# Side-chain requirements of a nanobody interface with YoeB

The starting design is a 113-residue nanobody modelled against a putative YoeB mRNA interferase from Mucilaginibacter. It lays CDR2 across the target's helices and CDR3 along a strand, with further contacts from CDR1 and the framework. All structures and outcomes described here are computed, and none has been tested experimentally.

Target sequence: MEVIYRIIFYKEAQKDIEHWQKSGNKQAIKKISDIVEALQRNPYSKSPGDPEKLKYTDGYSRRIDRKNRITYEINDMAKEVIIFSMRGHYDDK

Starting nanobody: QVQLQESGGGLVQAGGSLRLSCAASGNPFDINNLGWYRQAPGKEREFVAAILLLDIKLYADSVKGRFTISRDNAKNTVYLQMNSLKPEDTAVYYCASYNSDYWGQGTQVTVSS

Here is the predicted structure of the unmutated complex.
């Protein structure tokens, strides 16, 4: 069986989950779900969400919509993907 | 703490269906991110399916299309609908927290040919 990565939501990402639940934005929630499913199977996959390597950290982002991205890091040794945020444009400042 | 109790296991013929339930209580974050794992004799425990916050649903390739995970938030209960069962699905099925190390006692599923 292929190795599956565990998805871990960091503290800021947990707050972002509450935002998305209250928003009722079904399209964004669906996009987040598709991204998380892809990350579990292969965090280095090329879709969905136009993955990008971040300039100033050891992380990546994927697009939820025009205003929002998911930011995450990959721990290959532990087989974990750590999601740091799911709101706003990540700006490594 | 977190308490998880599985039910719904049993003996079923190949091609049949079963519905497993996991009743959960405890920490809201842990009980809102639950998964199913299974272990057959002599094999390692393997991931089957999970339901996370935002109703994000994850499936192992071996069960995708045959198993459906769902949740009843009012009852704090997660369900695993298992259709088109095969003998290789025979295992003890465990409900577990997805992001921490809380486990139920397990429920036996046996699929006869």
């Amino acid at each position: 069986m292929e190795v599956i990565y565990r998805i871990i939501f960091y503290k800021e990402a947990q707050k972002d989950i509450e935002h998305w639940q209250k928003s009722g934005n079904k399209q964004a929630i669906k996009k987040i779900s598709d991204i998380v499913e892809a990350l579990q199977r292969n965090p280095y996959s090329k879709s969905p969400g136009d993955p990008e390597k971040l300039k100033y950290t050891d992380g990546y982002s994927r697009r939820i919509d025009r205003k929002n991205r998911i930011t995450y890091e990959i721990n290959d040794m532990a087989k974990e993907v750590i999601i740091f945020s799911m709101r706003g444009h990540y700006d490594d400042k | 703490q977190v308490q998880l109790q599985e039910s719904g296991g049993g003996l079923v013929q190949a091609g049949g269906s079963l519905r497993l339930s996991c009743a959960a209580s405890g920490n809201p974050f842990d009980i809102n991110n639950l998964g199913w794992y299974r272990q057959a004799p002599g094999k390692e425990r393997e991931f089957v399916a999970a339901i996370l916050l935002l109703d994000i649903k994850l499936y192992a390739d071996s069960v995708k299309g045959r198993f459906t995970i769902s949740r009843d938030n009012a009852k704090n209960t997660v369900y695993l609908q298992m259709n088109s069962l095969k003998p290789e699905d025979t295992a003890v099925y465990y409900c577990a927290s997805y992001n921490s190390d809380y486990w139920g006692q397990g429920t036996q599923v046996t699929v006869s040919s």

Numbering is sequential along each chain and follows no antibody scheme. The binder's L52, L53, L54, I56 and L58 form a hydrophobic row facing target residues that include F9, I17, I32 and V36. Binder Y98 and N99 hydrogen-bond to the backbone of target I7, while framework D61 and K64 form salt bridges with target R41 and E37, respectively. Every mutation is in the binder, and each mutant is compared with the parent sequence, meaning the best design up to that point.

## 1. N33S+L53V+D101G

Given N33S+L53V+D101G, the binder is predicted to bind the target better. Positions 33 in CDR1 and 101 in CDR3 make no steady contact before or after. In CDR2, L53 packs against target I17, whereas the shorter V53 touches both F9 and I17. Meanwhile, binder L52 loses target F9 and binder L54 loses target I32. Valine may fit this hydrophobic patch better, but no single mutation can be credited. All three enter the parent sequence.

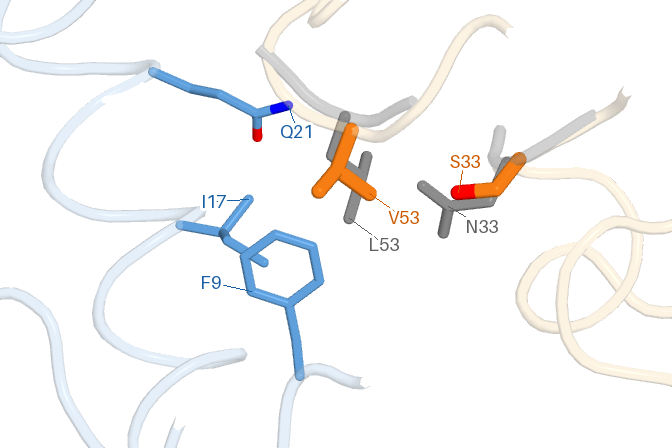
L53V and N33S near target F9, I17 and Q21, with old side chains in gray, new ones in orange and target residues in blue. These views use one predicted model apiece and draw its polar contacts as dashes; the text goes by what most predictions agree on, which may be fewer bonds.

## 2. I56M

The I56M mutant is expected to bind worse. I56, in CDR2, rests on S33 and V36 of a target helix. Methionine instead contacts I29 and I32, about a turn earlier, and the binder adopts a different pose. The long, flexible chain probably cannot hold the position that the branched isoleucine does, and I56 is kept.

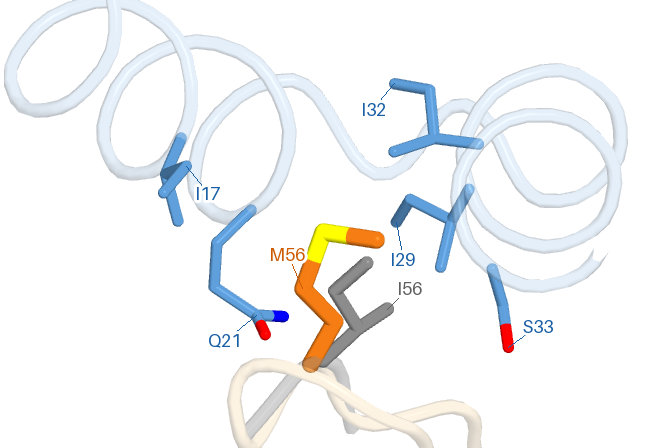
I56M near target I29, I32 and S33, with the old binder laid onto the new pose.

## 3. I56V

With I56V, the binder is a far weaker candidate than the parent sequence in the model. Valine still packs on target S33 and V36. Binder L52 even regains target F9, and binder Y98 adds a hydrogen bond to target Q40. These contacts do not explain the loss, although a side chain one carbon shorter may fill the site less completely.

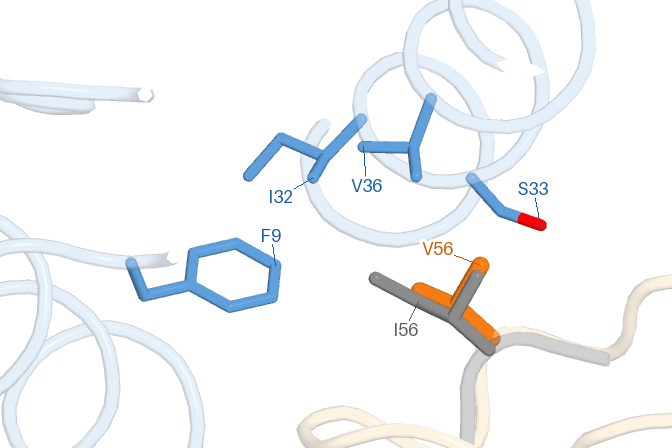
I56V beside target F9, I32, S33 and V36.

## 4. L54F

Against the parent sequence, L54F gives far weaker predicted binding. L54, in CDR2, lies against the target's helical I17, W20 and Q21. Phenylalanine keeps these partners and adds I29 and I32, but binder Y98 loses its hydrogen bond to the backbone of target I7. The bulkier ring may displace the binder enough to disturb CDR3, so that wider local contact brings no benefit.

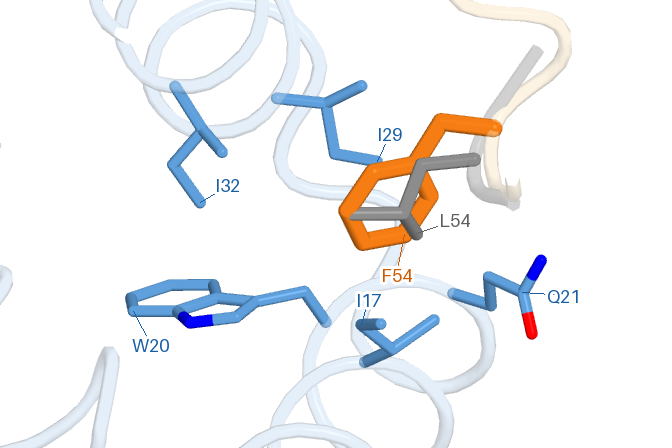
L54F among target I17, W20, Q21, I29 and I32.

## 5. S33T+V53P+I56M

The S33T+V53P+I56M combination seems to hurt predicted binding severely. No reliable pose emerges, so new contacts cannot be assigned. In the parent sequence, binder S33 has no steady partner, V53 touches target F9 and I17, and I56 touches target S33 and V36. I56M is already unfavorable alone, and proline could distort CDR2, but the individual contributions are unresolved.

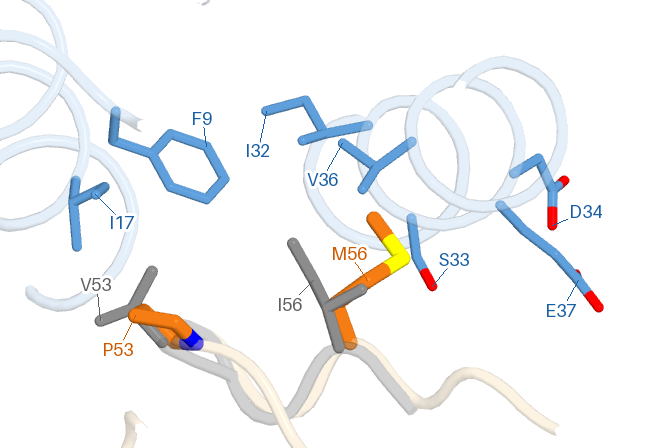
I56M and V53P laid onto the earlier design's pose, near target F9, I17, S33 and V36.

## 6. N32D

N32D strengthens predicted binding to the target. Neither asparagine nor aspartate makes a steady target contact from this CDR1 position, so the contacts offer no explanation. An effect on loop shape or long-range electrostatics is conceivable. D32 joins the parent sequence.

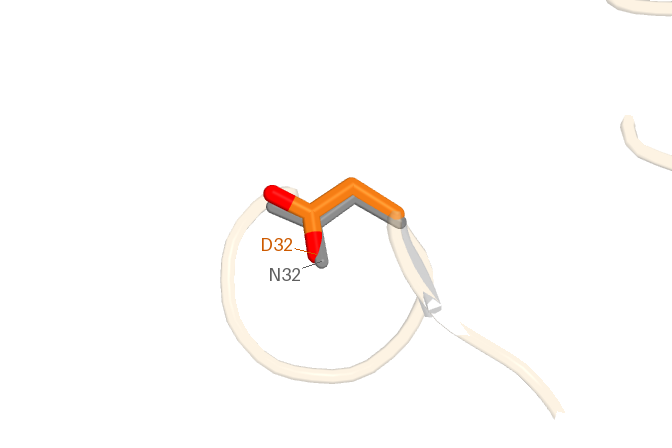
N32D, with no target residue close enough to be drawn.

## 7. I56M with D32 present

If the updated parent sequence is given I56M, it is expected to bind far worse. Methionine again trades target S33 and V36 for I29 and I32. The pose shifts, and binder Y98 loses a backbone hydrogen bond to target R6. Seeing the same displacement in two backgrounds suggests that isoleucine helps to set the binder's position along the helix.

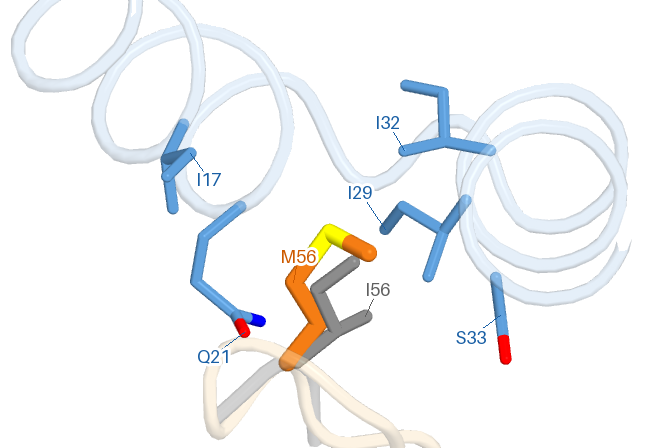
I56M near target I29, I32 and S33, with the old binder superposed on the new pose.

## 8. L54Q

For the L54Q mutant, the prediction is much poorer binding. Leucine packs on target I17, W20 and Q21, whereas with glutamine the model cannot place the binder with confidence. A polar amide is presumably ill suited to this largely nonpolar site. Together with L54F, this suggests that position 54 needs both hydrophobicity and moderate size.

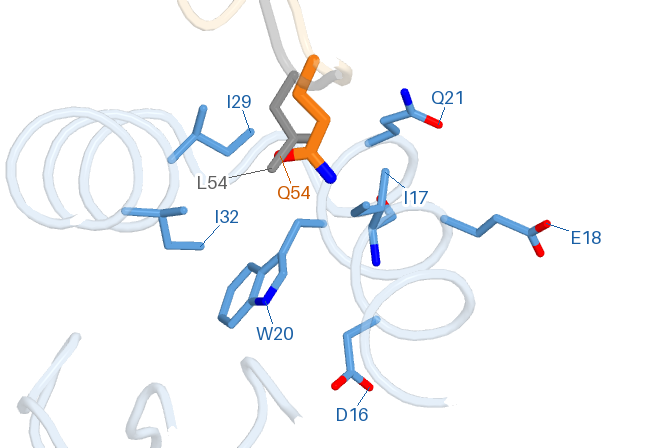
L54Q laid onto the earlier design's pose, near target I17, W20, Q21 and I32.

## 9. N99E

The binder with N99E is a weaker candidate than the parent sequence, as modelled. N99, in CDR3, makes a backbone hydrogen bond to target R6. Glutamate loses this bond and only grazes the strand from R6 to F9. Despite the nearby arginine it forms no salt bridge, and its charge may be unwelcome beside the nonpolar I7, I8 and F9.

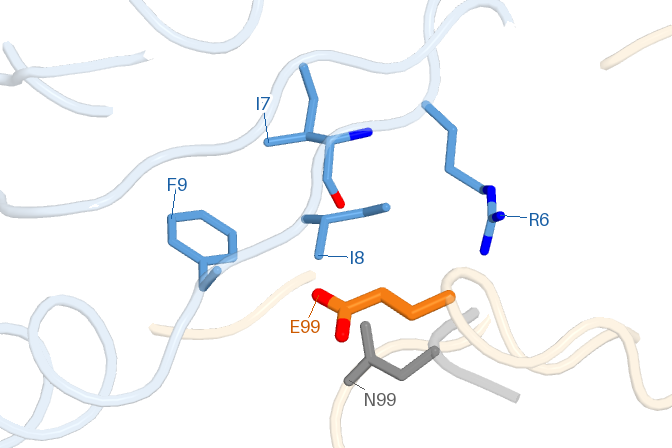
N99E alongside target R6, I7, I8 and F9.

## 10. N99Y

Compared with the parent sequence, N99Y is roughly equivalent in predicted binding. Tyrosine keeps the backbone hydrogen bond to target R6 and adds a bond to the backbone of I7. Binder L52 gains packing on target I7 and D61 a backbone hydrogen bond to target E2, while binder Y98 loses its backbone bond to R6. Position 99 thus appears to accept a large neutral residue without benefit, and N99 stays.

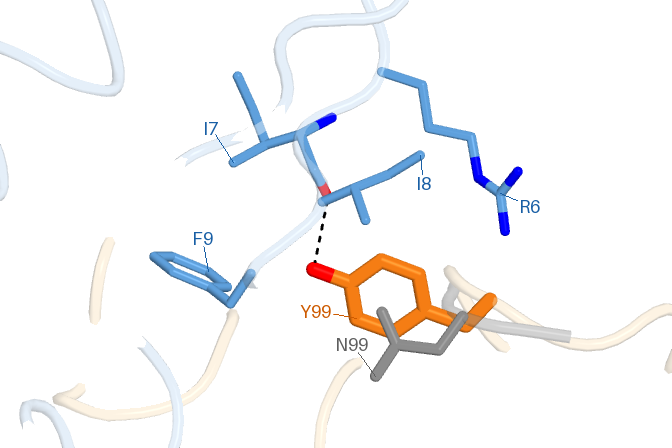
N99Y alongside target R6, I7, I8 and F9.

## 11. Y98E

The Y98E change seems to help predicted binding greatly. Y98, in CDR3, packs on target R6 and I7 and makes backbone hydrogen bonds with both. Glutamate keeps the packing and backbone bond at R6 but gives up I7. Elsewhere, binder F29 gains target Y10 and K11, and binder F47 gains target Q40. An acidic side chain plausibly complements R6, although no salt bridge is seen, and removing the ring may let the binder settle more closely. E98 is carried forward.

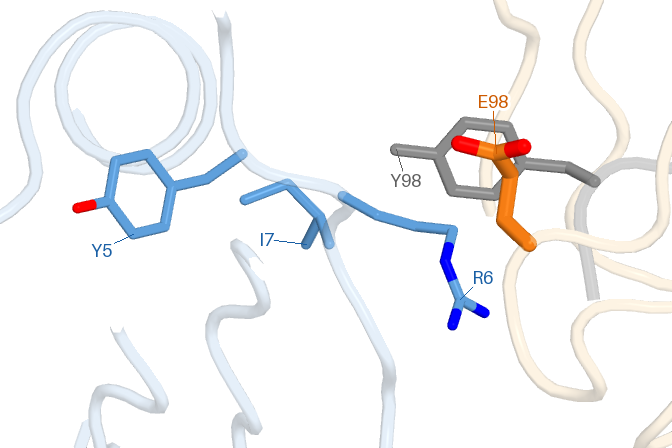
Y98E beside target Y5, R6 and I7.

## 12. L52F

L52F leaves predicted binding essentially unchanged. At this CDR2 position, both leucine and phenylalanine pack on I7 and F9 of the target strand. Binder I56 gains target I32, while binder F29 loses target K11 and E98 no longer packs on R6. The site appears to have room for a ring without rewarding it, and L52 is retained.

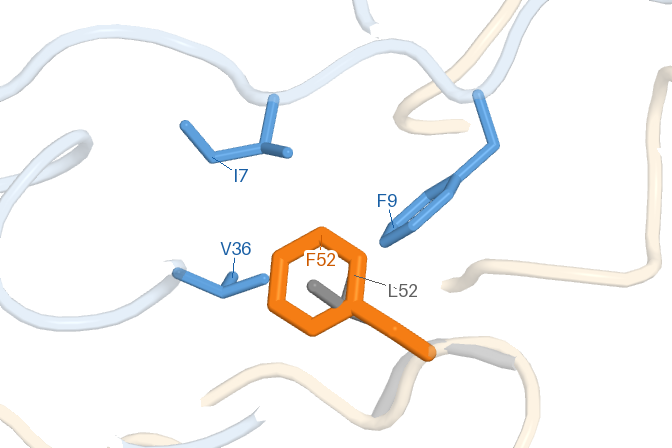
L52F near target I7, F9 and V36.

## 13. L52R+V53W+G101W

Given L52R+V53W+G101W, the binder is expected to bind far worse. In the parent sequence, L52 and V53 together cover target I7, F9 and I17, and G101 just brushes target R6. The mutant has no well-defined pose. A charge against the hydrophobic patch or the bulk of either tryptophan could be responsible, but these effects cannot be separated.

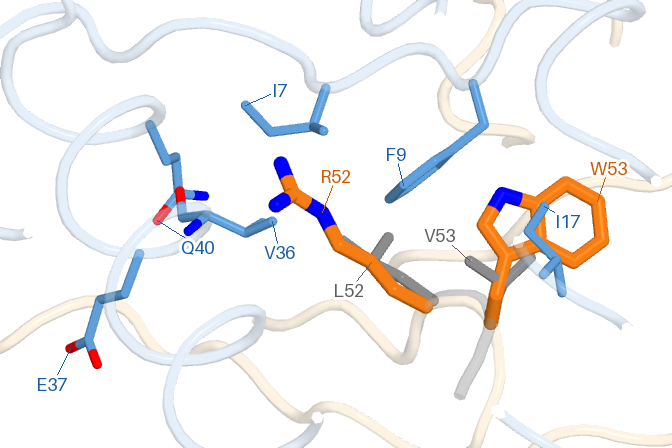
L52R and V53W laid onto the earlier design's pose, near target I7, F9, I17 and V36.

## 14. L58F

The L58F mutant is predicted to bind much worse. L58, in CDR2, packs on the target's helical E37 and Q40, and phenylalanine extends this contact to V36. However, binder L54 loses target I32, and binder F29 moves from target Y10 and K11 to Q14. As at position 54, the ring may gain local contact at the expense of the wider fit.

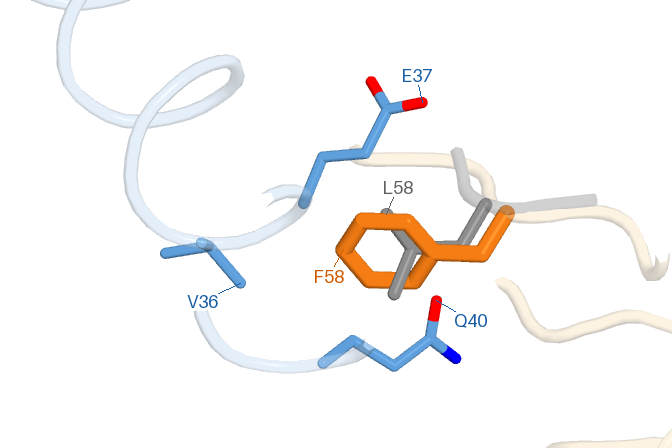
L58F against target V36, E37 and Q40.

## 15. Y59K

With Y59K, the binder is comparable to the parent sequence in predicted binding. Both residues make a backbone hydrogen bond to target R41, which probably explains why this CDR2 position tolerates so different a side chain. Binder N99 gains packing on target F9, while binder K64 loses its salt bridge with target E37. Y59 is kept.

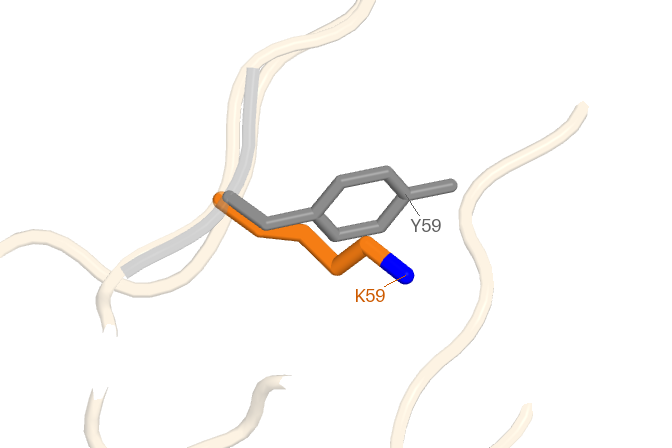
Y59K, with no target residue near enough to be drawn.

## 16. L52A

Relative to the parent sequence, L52A gives far weaker predicted binding. Leucine packs on target I7 and F9, whereas the alanine mutant cannot be positioned reliably. Since phenylalanine is tolerated here, the likely requirement is enough hydrophobic bulk to cover the strand, which a methyl group cannot supply.

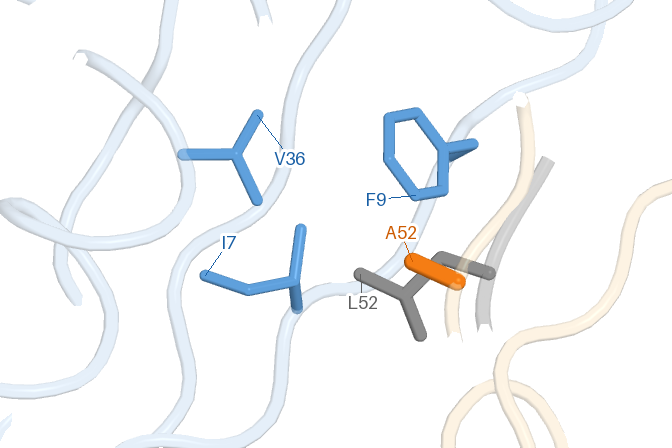
L52A laid onto the earlier design's pose, near target I7, F9 and V36.

## The final design and the target's preferences

The best design overall is mutant 11, which carries N32D+N33S+L53V+Y98E+D101G. It is predicted to bind far better than the starting nanobody, and its interface is modelled with confidence.

Final nanobody: QVQLQESGGGLVQAGGSLRLSCAASGNPFDIDSLGWYRQAPGKEREFVAAILVLDIKLYADSVKGRFTISRDNAKNTVYLQMNSLKPEDTAVYYCASENSGYWGQGTQVTVSS

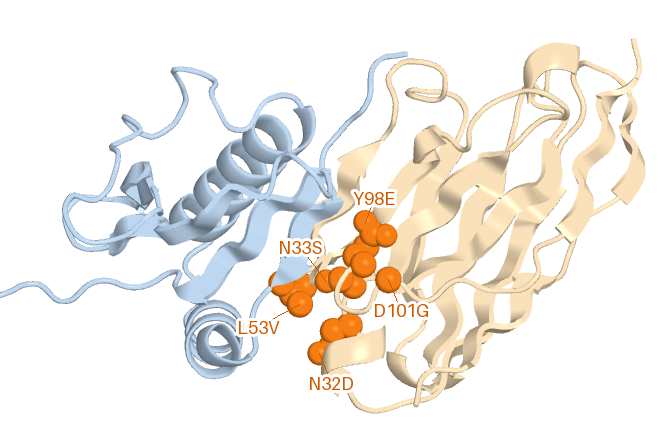
The final complex, with the target in pale blue, the binder in pale orange and side chains that differ from the start as orange spheres.

The predictions favor a closely fitted hydrophobic CDR2. Binder position 52 needs a substantial nonpolar side chain, leucine or phenylalanine, over target I7 and F9. Valine at 53 sits against target F9 and I17, although its contribution is never isolated. On the target's helices, the preferred binder residues are L54 against I17, W20, Q21 and I32, I56 against S33 and V36, and L58 against E37 and Q40.

Around this core, the models favor glutamate at binder 98 beside target R6, a neutral residue at 99 that maintains backbone hydrogen bonding to the strand, and aspartate at 32 despite its lack of steady contact. Binder F29 and F47 add packing, and D61 and K64 add salt bridges, though none of these is varied. Position 59 acts through its backbone and accepts tyrosine or lysine.

The substitutions to avoid, according to the predictions, are alanine at 52, phenylalanine at 54 or 58, glutamine at 54, methionine or valine at 56, and glutamate at 99. On this target, a larger side chain that touches more residues is disfavored when it disturbs the fit elsewhere.